Scientist: The target is a Microbacterium nuclear transport factor 2 family protein: MQMGSLFADAYLAEIINERDAARRRAAIHRLIHPDIRHMSFDRLVHGREAFELRVNELVAPMTPRMRVSLRGEPEAVDNTVFFRWQMSEDDPVPLAKGGAFVVLDEGMATWFYATATLTSPVDPSLPRADRGG

The starting nanobody is: QVQLVESGGGLVQAGGSLRLSCAASGFDFSTAHQAWYRQAPGKEREWVAAIRRNGDTTRYADSVKGRFTISRDNAKNTVYLQMNSLKPEDTAVYYCNVKVYTRNFVIYSYWGQGTQVTVSA

The predicted pose of the binder on its target:
């Protein structure tokens, strides 16, 4: 049983797809090392508190019906794991895709590199949308 | 302006077939994935089928798998839904859908006006 596959599944289910802030925070404390270094897009954050804020930013555009799921099986070597993900809504066609490379220490992420690519076009004619509305 | 126009709906007896079309304009059809949704009376709109922008991958809701086929013709800016072995449960308004991002990266759905499919026993 690969420890990295368990991490990838738990991360997506309990941190990214989790909508309740208290449950998400509890999962962060279980899965994310206190000294976490997380790089996504052009942003590096250090520590659990900064990581939690960054996750809130990354998931904020997601509607309640959107989910992030694995694309294929995670690939683990020693204490590292690489996994691919996609974001979709009601239909399973991805609206974004990406990958993550994660270094684990006793099951908790210490280094986390994430990539993302939008797979639907931007329509510049649409106004900015309210996140709450 | 993005426009999606569905056609091909109608009344058909159970076991029959219909082919729906969705003509798209106002965006680069080749850059977008396309989907069909449906809404039966008294129910929420539900996803039926989807096709990736390059046509290489199709997906179907379990309730229609094996009976419905989605396809696209990028030269004609049109997506199709071939519906075979129709059941009364397939009665619904069928909608074409494309999802795009706003400038601040929120997902927005464009919908057509819909086409009625009625399947009699």
């Amino acid at each position: 049983m690969q420890m990295g596959s368990l991490f990838a599944d738990a991360y997506l289910a309990e941190i990214i797809n989790e909508r309740d802030a208290a449950r998400r925070r509890a999962a962060i404390h279980r899965l994310i090392h206190p000294d976490i270094r997380h790089m996504s897009f052009d942003r590096l954050v250090h520590g659990r508190e900064a990581f939690e804020l960054r996750v809130n930013e990354l998931v904020a555009p997601m509607t309640p019906r959107m989910r992030v799921s694995l694309r294929g099986e995670p690939e683990a070597v020693d204490n590292t794991v690489f996994f691919r993900w996609q974001m979709s809504e009601d239909d399973p066609v991805p609206l974004a895709k990406g990958g993550a490379f994660v270094v684990l220490d006793e099951g908790m992420a210490t280094w986390f590199y994430a990539t993302a690519t939008l797979t639907s076009p931007v329509d510049p004619s649409l106004p900015r949308a309210d996140r709450g509305g | 302006q993005v426009q999606l126009v569905e056609s091909g709906g109608g009344l058909v007896q159970a076991g029959g077939s219909l082919r729906l079309s969705c003509a798209a304009s106002g965006f680069d059809f080749s850059t977008a994935h396309q989907a069909w949704y449906r809404q039966a009376p008294g129910k929420e709109r539900e996803w039926v089928a989807a096709i990736r922008r390059n046509g290489d991958t199709t997906r179907y809701a379990d309730s229609v798998k094996g009976r419905f086929t989605i396809s696209r013709d990028n030269a004609k800016n049109t997506v199709y839904l071939q519906m075979n072995s129709l059941k009364p449960e397939d009665t619904a308004v069928y909608y074409c859908n494309v999802k795009v991002y706003t400038r601040n990266f929120v997902i927005y759905s464009y919908w057509g006006q819909g086409t009625q499919v009625t399947v009699s026993a």

How does it sit, numbering each chain sequentially?

Colleague: Every structure and outcome here is computed, and no binding is measured. In the binder's CDR3 loop, Tyr101 lies against target Leu95, Leu118 and Val122, while Lys99 forms salt bridges with target Glu89 and Asp91. CDR1 meets target Pro121, and framework residues Tyr37 and Trp47 cover target Asp90 and Asp91.

Scientist: Does binding rise after the binder mutations Thr31 to Val, Tyr101 to Thr, Asn104 to His and Ile107 to Ser?

Colleague: No, predicted binding falls sharply, with no reliable pose. Shrinking Tyr101 and Ile107 may uncover target Leu95, though the four mutations cannot be separated.

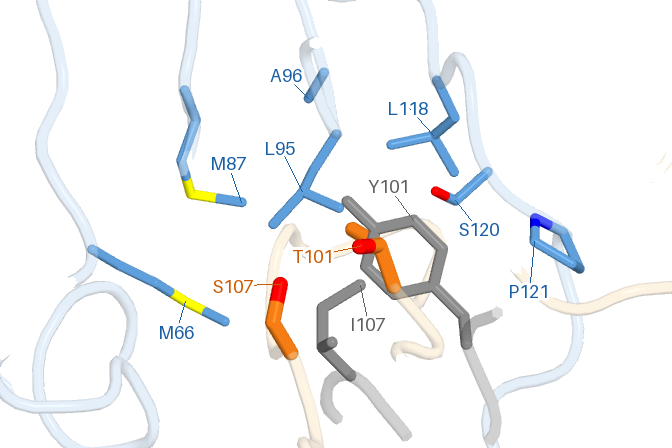
Tyr101 to Thr and Ile107 to Ser near target Met66 and Leu95, with old side chains gray, new ones orange and target residues blue. Each close-up shows one of several predicted models, with close polar atoms joined by dashes; a bond that most other predictions lack is treated as absent in the text.

Scientist: Do Ala32 to Val, Val100 to Ala, Tyr101 to Phe and Tyr108 to Asp leave binding intact?

Colleague: No, they severely impair modelled binding, and placement becomes uncertain. Phenylalanine lacks the hydroxyl that bonds to target Leu95's backbone, one possible cost among several.

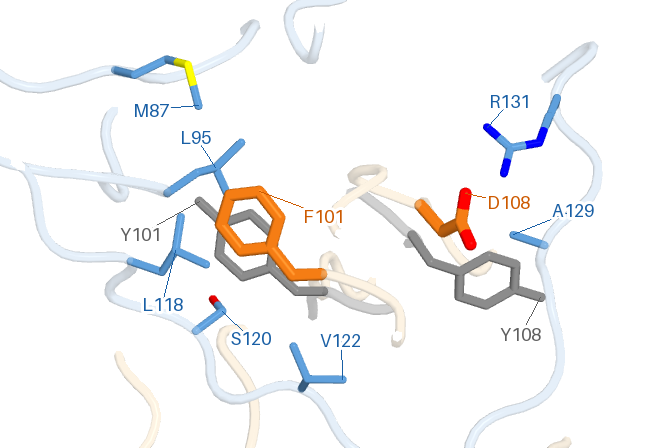
Tyr101 to Phe and Tyr108 to Asp near target Leu95, Leu118 and Ala129.

Scientist: Would you keep or drop the mutant with Thr31 to Leu and Tyr101 to Trp?

Colleague: Keep it as the working design; predicted binding improves. Leu31 rests on target Pro121, which threonine only grazes. Trp101 retains tyrosine's contacts and reaches target Met87, so the larger ring plausibly fills this hydrophobic patch better.

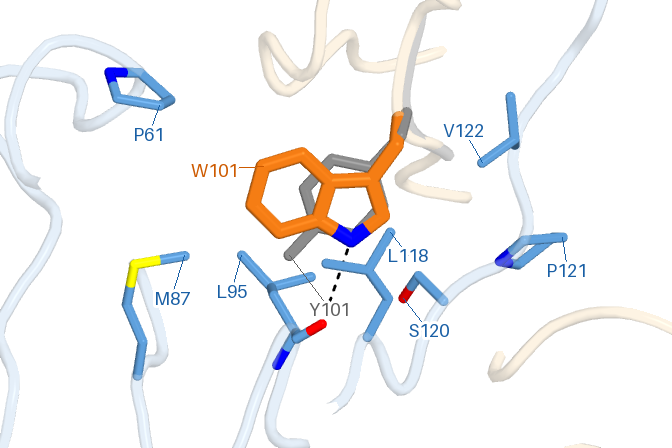
Tyr101 to Trp near target Met87, Leu95 and Leu118.

Scientist: What's the verdict on Lys99 to Arg, Arg103 to Lys, Asn104 to Ser and Tyr108 to Phe?

Colleague: Unfavorable: much weaker predicted binding, without a dependable pose. Though conservative, these swaps could disturb Lys99's salt bridge to target Asp91 or Arg103's hydrogen bonds to the target backbone around Leu126.

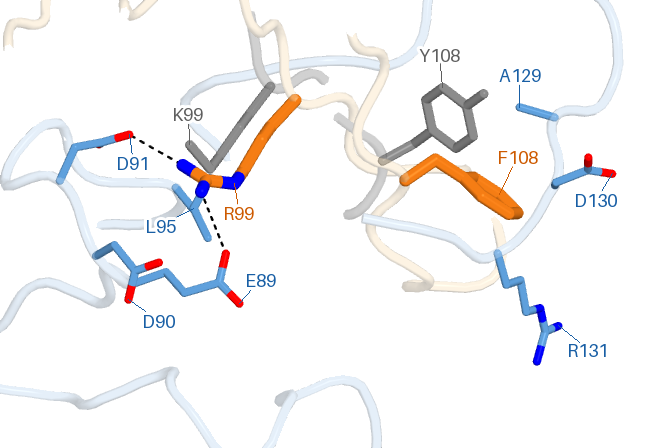
Lys99 to Arg and Tyr108 to Phe near target Glu89, Asp91 and Ala129.

Scientist: In what direction, if any, would Phe105 to Gly and Ile107 to Leu move binding?

Colleague: Steeply downward in the prediction, with no clear docking position. Glycine removes the ring touching target Leu118, and leucine reshapes the side chain against target Met66 and Leu95; either might unsettle CDR3.

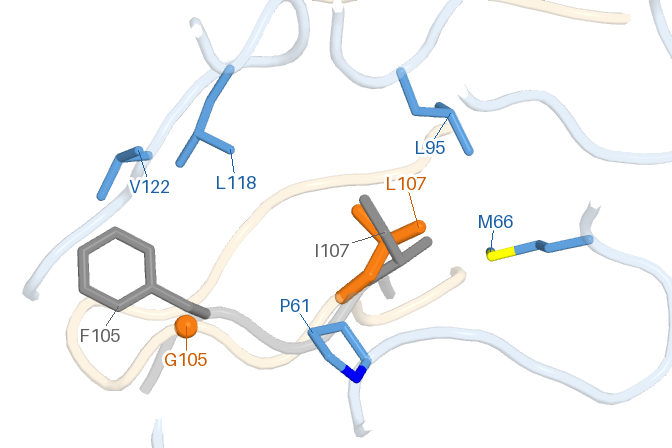
Phe105 to Gly and Ile107 to Leu near target Met66, Leu95 and Leu118.

Scientist: Do Ala32 to Tyr and Val100 to Ile make the binder less effective?

Colleague: No, it is predicted to be more effective, and both join the working design. Tyr32 keeps alanine's contact with target Pro121, hydrogen-bonds to its backbone and reaches target Ser120. Position 100 trades target Asp123 for Leu126, probably a better partner for a hydrocarbon side chain.

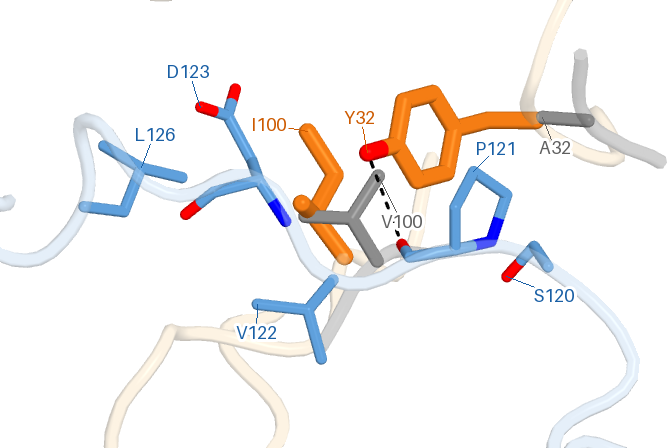
Ala32 to Tyr and Val100 to Ile near target Ser120, Pro121 and Leu126.

Scientist: Does binding rise after Tyr32 to Arg and Tyr108 to Leu?

Colleague: No, computed binding stays flat, so neither is adopted. Arg32 loses the ring's packing but preserves the hydrogen bond to target Pro121, which may suffice. Position 108 moves from target Pro127 to Ala129.

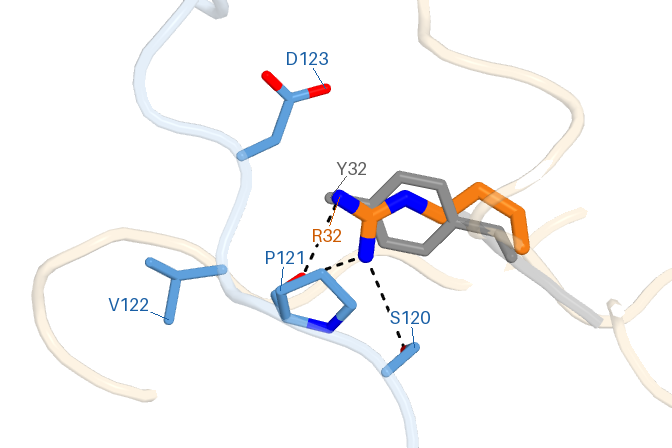
Tyr32 to Arg near target Ser120 and Pro121.

Scientist: Do Arg52 to Ala and Tyr108 to Gln leave binding intact?

Colleague: No, they impair predicted binding. Alanine loses arginine's contact with target Val93, position 108 exchanges target Pro127 for Ala129, and binder Thr102 leaves target Leu126. Those losses may outweigh new packing elsewhere.

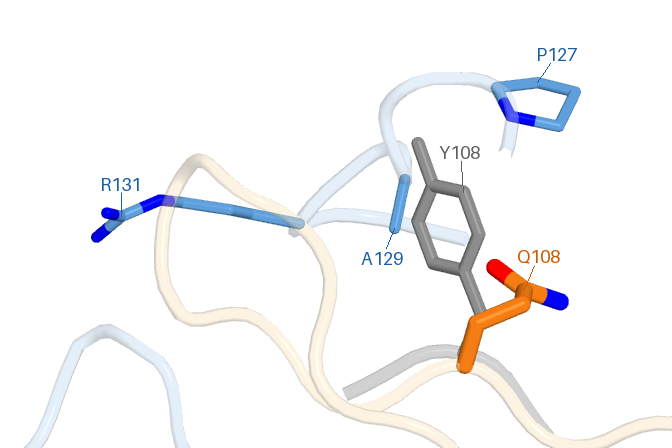
Tyr108 to Gln near target Pro127 and Ala129.

Scientist: Would you keep or drop Leu31 to Trp with Tyr108 to Asp?

Colleague: Either way; expected binding hardly shifts, and the working design stands. Trp31 covers target Pro121 as leucine does. Asp108 only brushes target Pro127, suggesting tyrosine's packing there matters little.

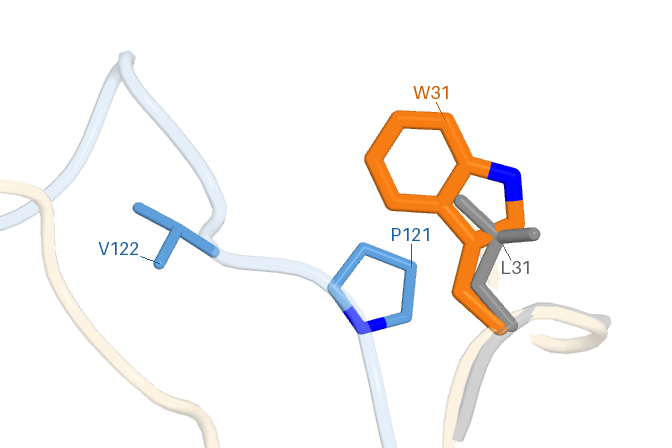
Leu31 to Trp near target Pro121 and Val122.

Scientist: What's the verdict on Ile100 to Arg and Trp101 to Arg?

Colleague: Unfavorable: far weaker modelled binding and no trustworthy pose. Charges replace side chains lying against target Leu126, Met87, Leu95 and Leu118, a nonpolar surface unlikely to repay stripping water from arginine.

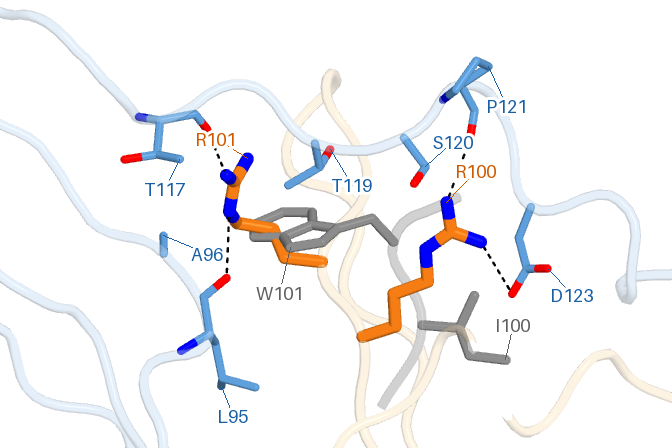
Ile100 to Arg and Trp101 to Arg near target Leu95, Pro121 and Asp123.

Scientist: Which way, if any, would His33 to Gly and Asn104 to Val move binding?

Colleague: Far downward, the prediction says. Glycine loses histidine's packing on target Val93 and hydrogen bond to target Thr119, perhaps explaining why the binder shifts. Val104 replaces an unengaged asparagine but only skims target Leu118 and Val122.

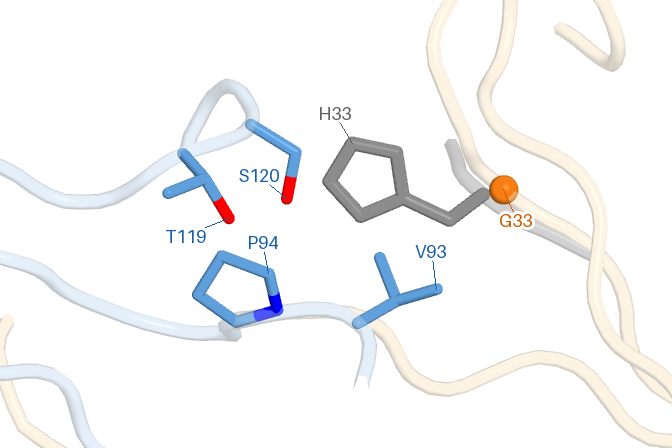
His33 to Gly near target Val93 and Thr119.

Scientist: Do Leu31 to Arg, His33 to Glu, Asn104 to Ser and Phe105 to Gly make the binder less effective?

Colleague: No, more effective by prediction, and this mutant becomes the working design. The pose shifts: Arg31 still meets target Pro121, while Ser104 gains contact with target Arg43 and a backbone hydrogen bond to target Arg54. Gly105 gives up packing on target Leu118 and Val122, but its flexibility may let the loop resettle in this combination. Glu33 loses histidine's contacts and sits near the similarly charged target Asp91, which doesn't explain a gain, although binder Arg59 now forms a salt bridge there.

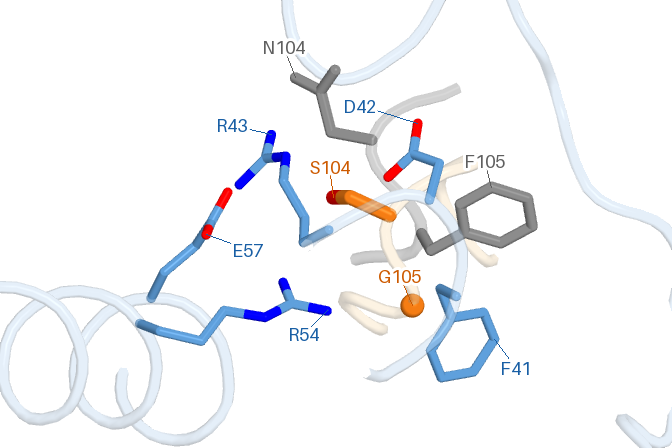
Asn104 to Ser and Phe105 to Gly near target Phe41, Arg43 and Arg54, with the old binder laid onto the new pose.

Scientist: Does binding rise after Arg103 to Ile and Tyr110 to Ser?

Colleague: No, it is predicted to fall. Position 103 still touches target Val122, and position 110 loses only a faint contact with target Leu126. The cost may be indirect, since binder Ile107 leaves target Met66 and Leu95.

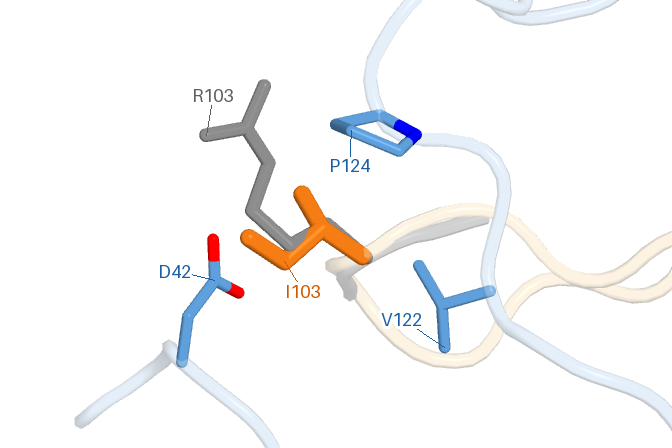
Arg103 to Ile near target Asp42, Val122 and Pro124.

Scientist: Do Ile100 to Leu and Val106 to Ile leave binding intact?

Colleague: Yes, computed binding is essentially untouched, and neither carries forward. Leu100 stays on target Leu126, and Ile106 keeps target Glu57 and Pro61 while losing Leu58. Similar hydrophobic side chains seem to serve equally.

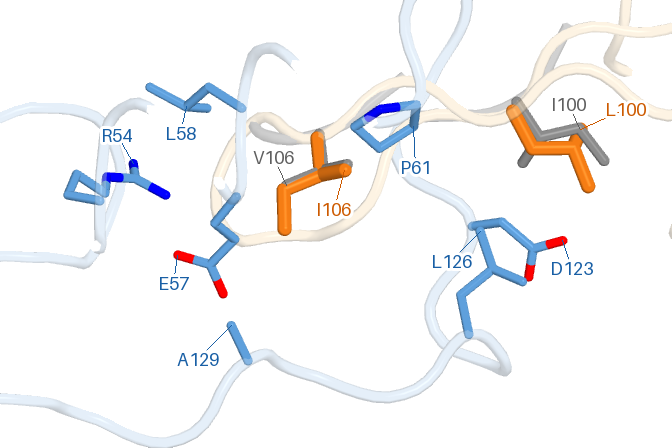
Ile100 to Leu and Val106 to Ile near target Glu57, Pro61 and Leu126.

Scientist: Would you keep or drop the mutant with Ala50 to Tyr, Arg59 to Tyr, Trp101 to Arg and Thr102 to Tyr?

Colleague: Drop it; predicted binding suffers badly, and the pose is unresolved. Likely costs include removing Arg59's salt bridge to target Asp91 and again offering a charge to the hydrophobic patch.

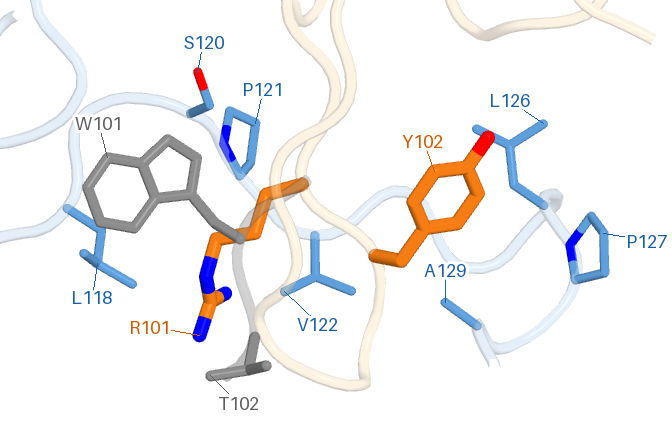
Trp101 to Arg and Thr102 to Tyr near target Leu118, Val122 and Leu126.

Scientist: What's the verdict on Thr102 to Asp and Ile107 to Leu?

Colleague: Indifferent: no real predicted change, so the working design stays. Asp102 loosens contact with target Leu126, and Leu107 keeps target Met66 but loses Leu95. Binder Lys99 also loses its salt bridge, so the contacts don't explain this tolerance.

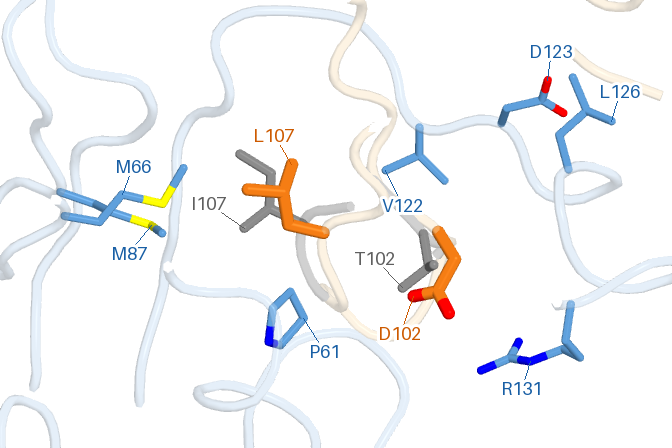
Thr102 to Asp and Ile107 to Leu near target Met66 and Leu126.

Scientist: In what direction, if any, would Trp101 to Phe and Val106 to Ile move binding?

Colleague: Modelled binding stays put, and neither is retained. Phe101 covers less than tryptophan but keeps target Leu95, Leu118 and the backbone pairing with target Asp123, apparently enough here. Ile106 again holds target Glu57 and Pro61.

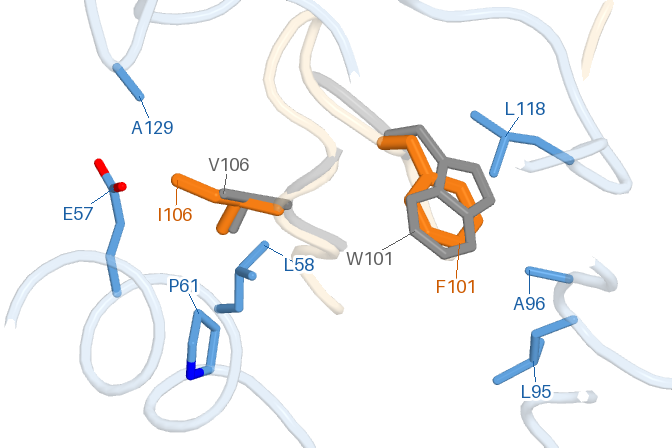
Trp101 to Phe and Val106 to Ile near target Pro61, Leu95 and Leu118.

Scientist: Which design is best overall?

Colleague: The one carrying Arg31, Tyr32, Glu33, Ile100, Trp101, Ser104 and Gly105. It is predicted to bind far better than the start, with a confidently modelled interface: QVQLVESGGGLVQAGGSLRLSCAASGFDFSRYEQAWYRQAPGKEREWVAAIRRNGDTTRYADSVKGRFTISRDNAKNTVYLQMNSLKPEDTAVYYCNVKIWTRSGVIYSYWGQGTQVTVSA

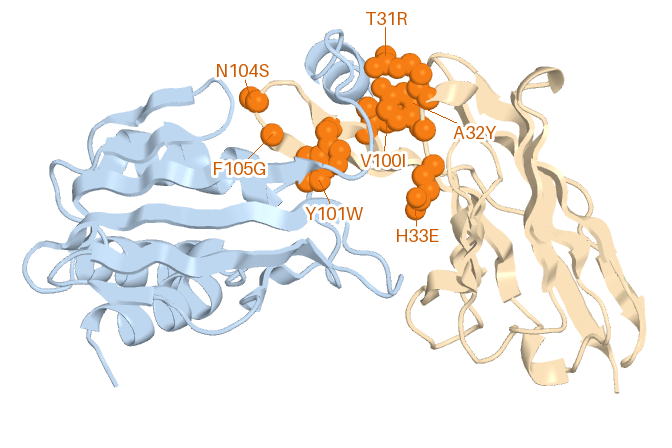
The final complex, with the target pale blue, the binder pale orange and side chains differing from the start as orange spheres.

Scientist: What does this target want from a binder?

Colleague: The predictions favor an aromatic ring at binder position 101 against target Leu95 and Leu118, with tryptophan or phenylalanine serving in the final pose. Around it, they favor aliphatic side chains at 100, 106 and 107, meeting target Leu126, Pro61 and Met66 respectively. Larger residues at binder positions 31 and 32 suit target Pro121, while binder Arg59 and Lys99 supply positive charge for target Asp91 and Glu89.

Binder Ser104 and Gly105 are favored together with Arg31 and Glu33, but glycine at 105 fares badly in another combination. The predictions also discourage arginine or threonine at 101 and glycine at 33, though each warning comes from mutants carrying other mutations too.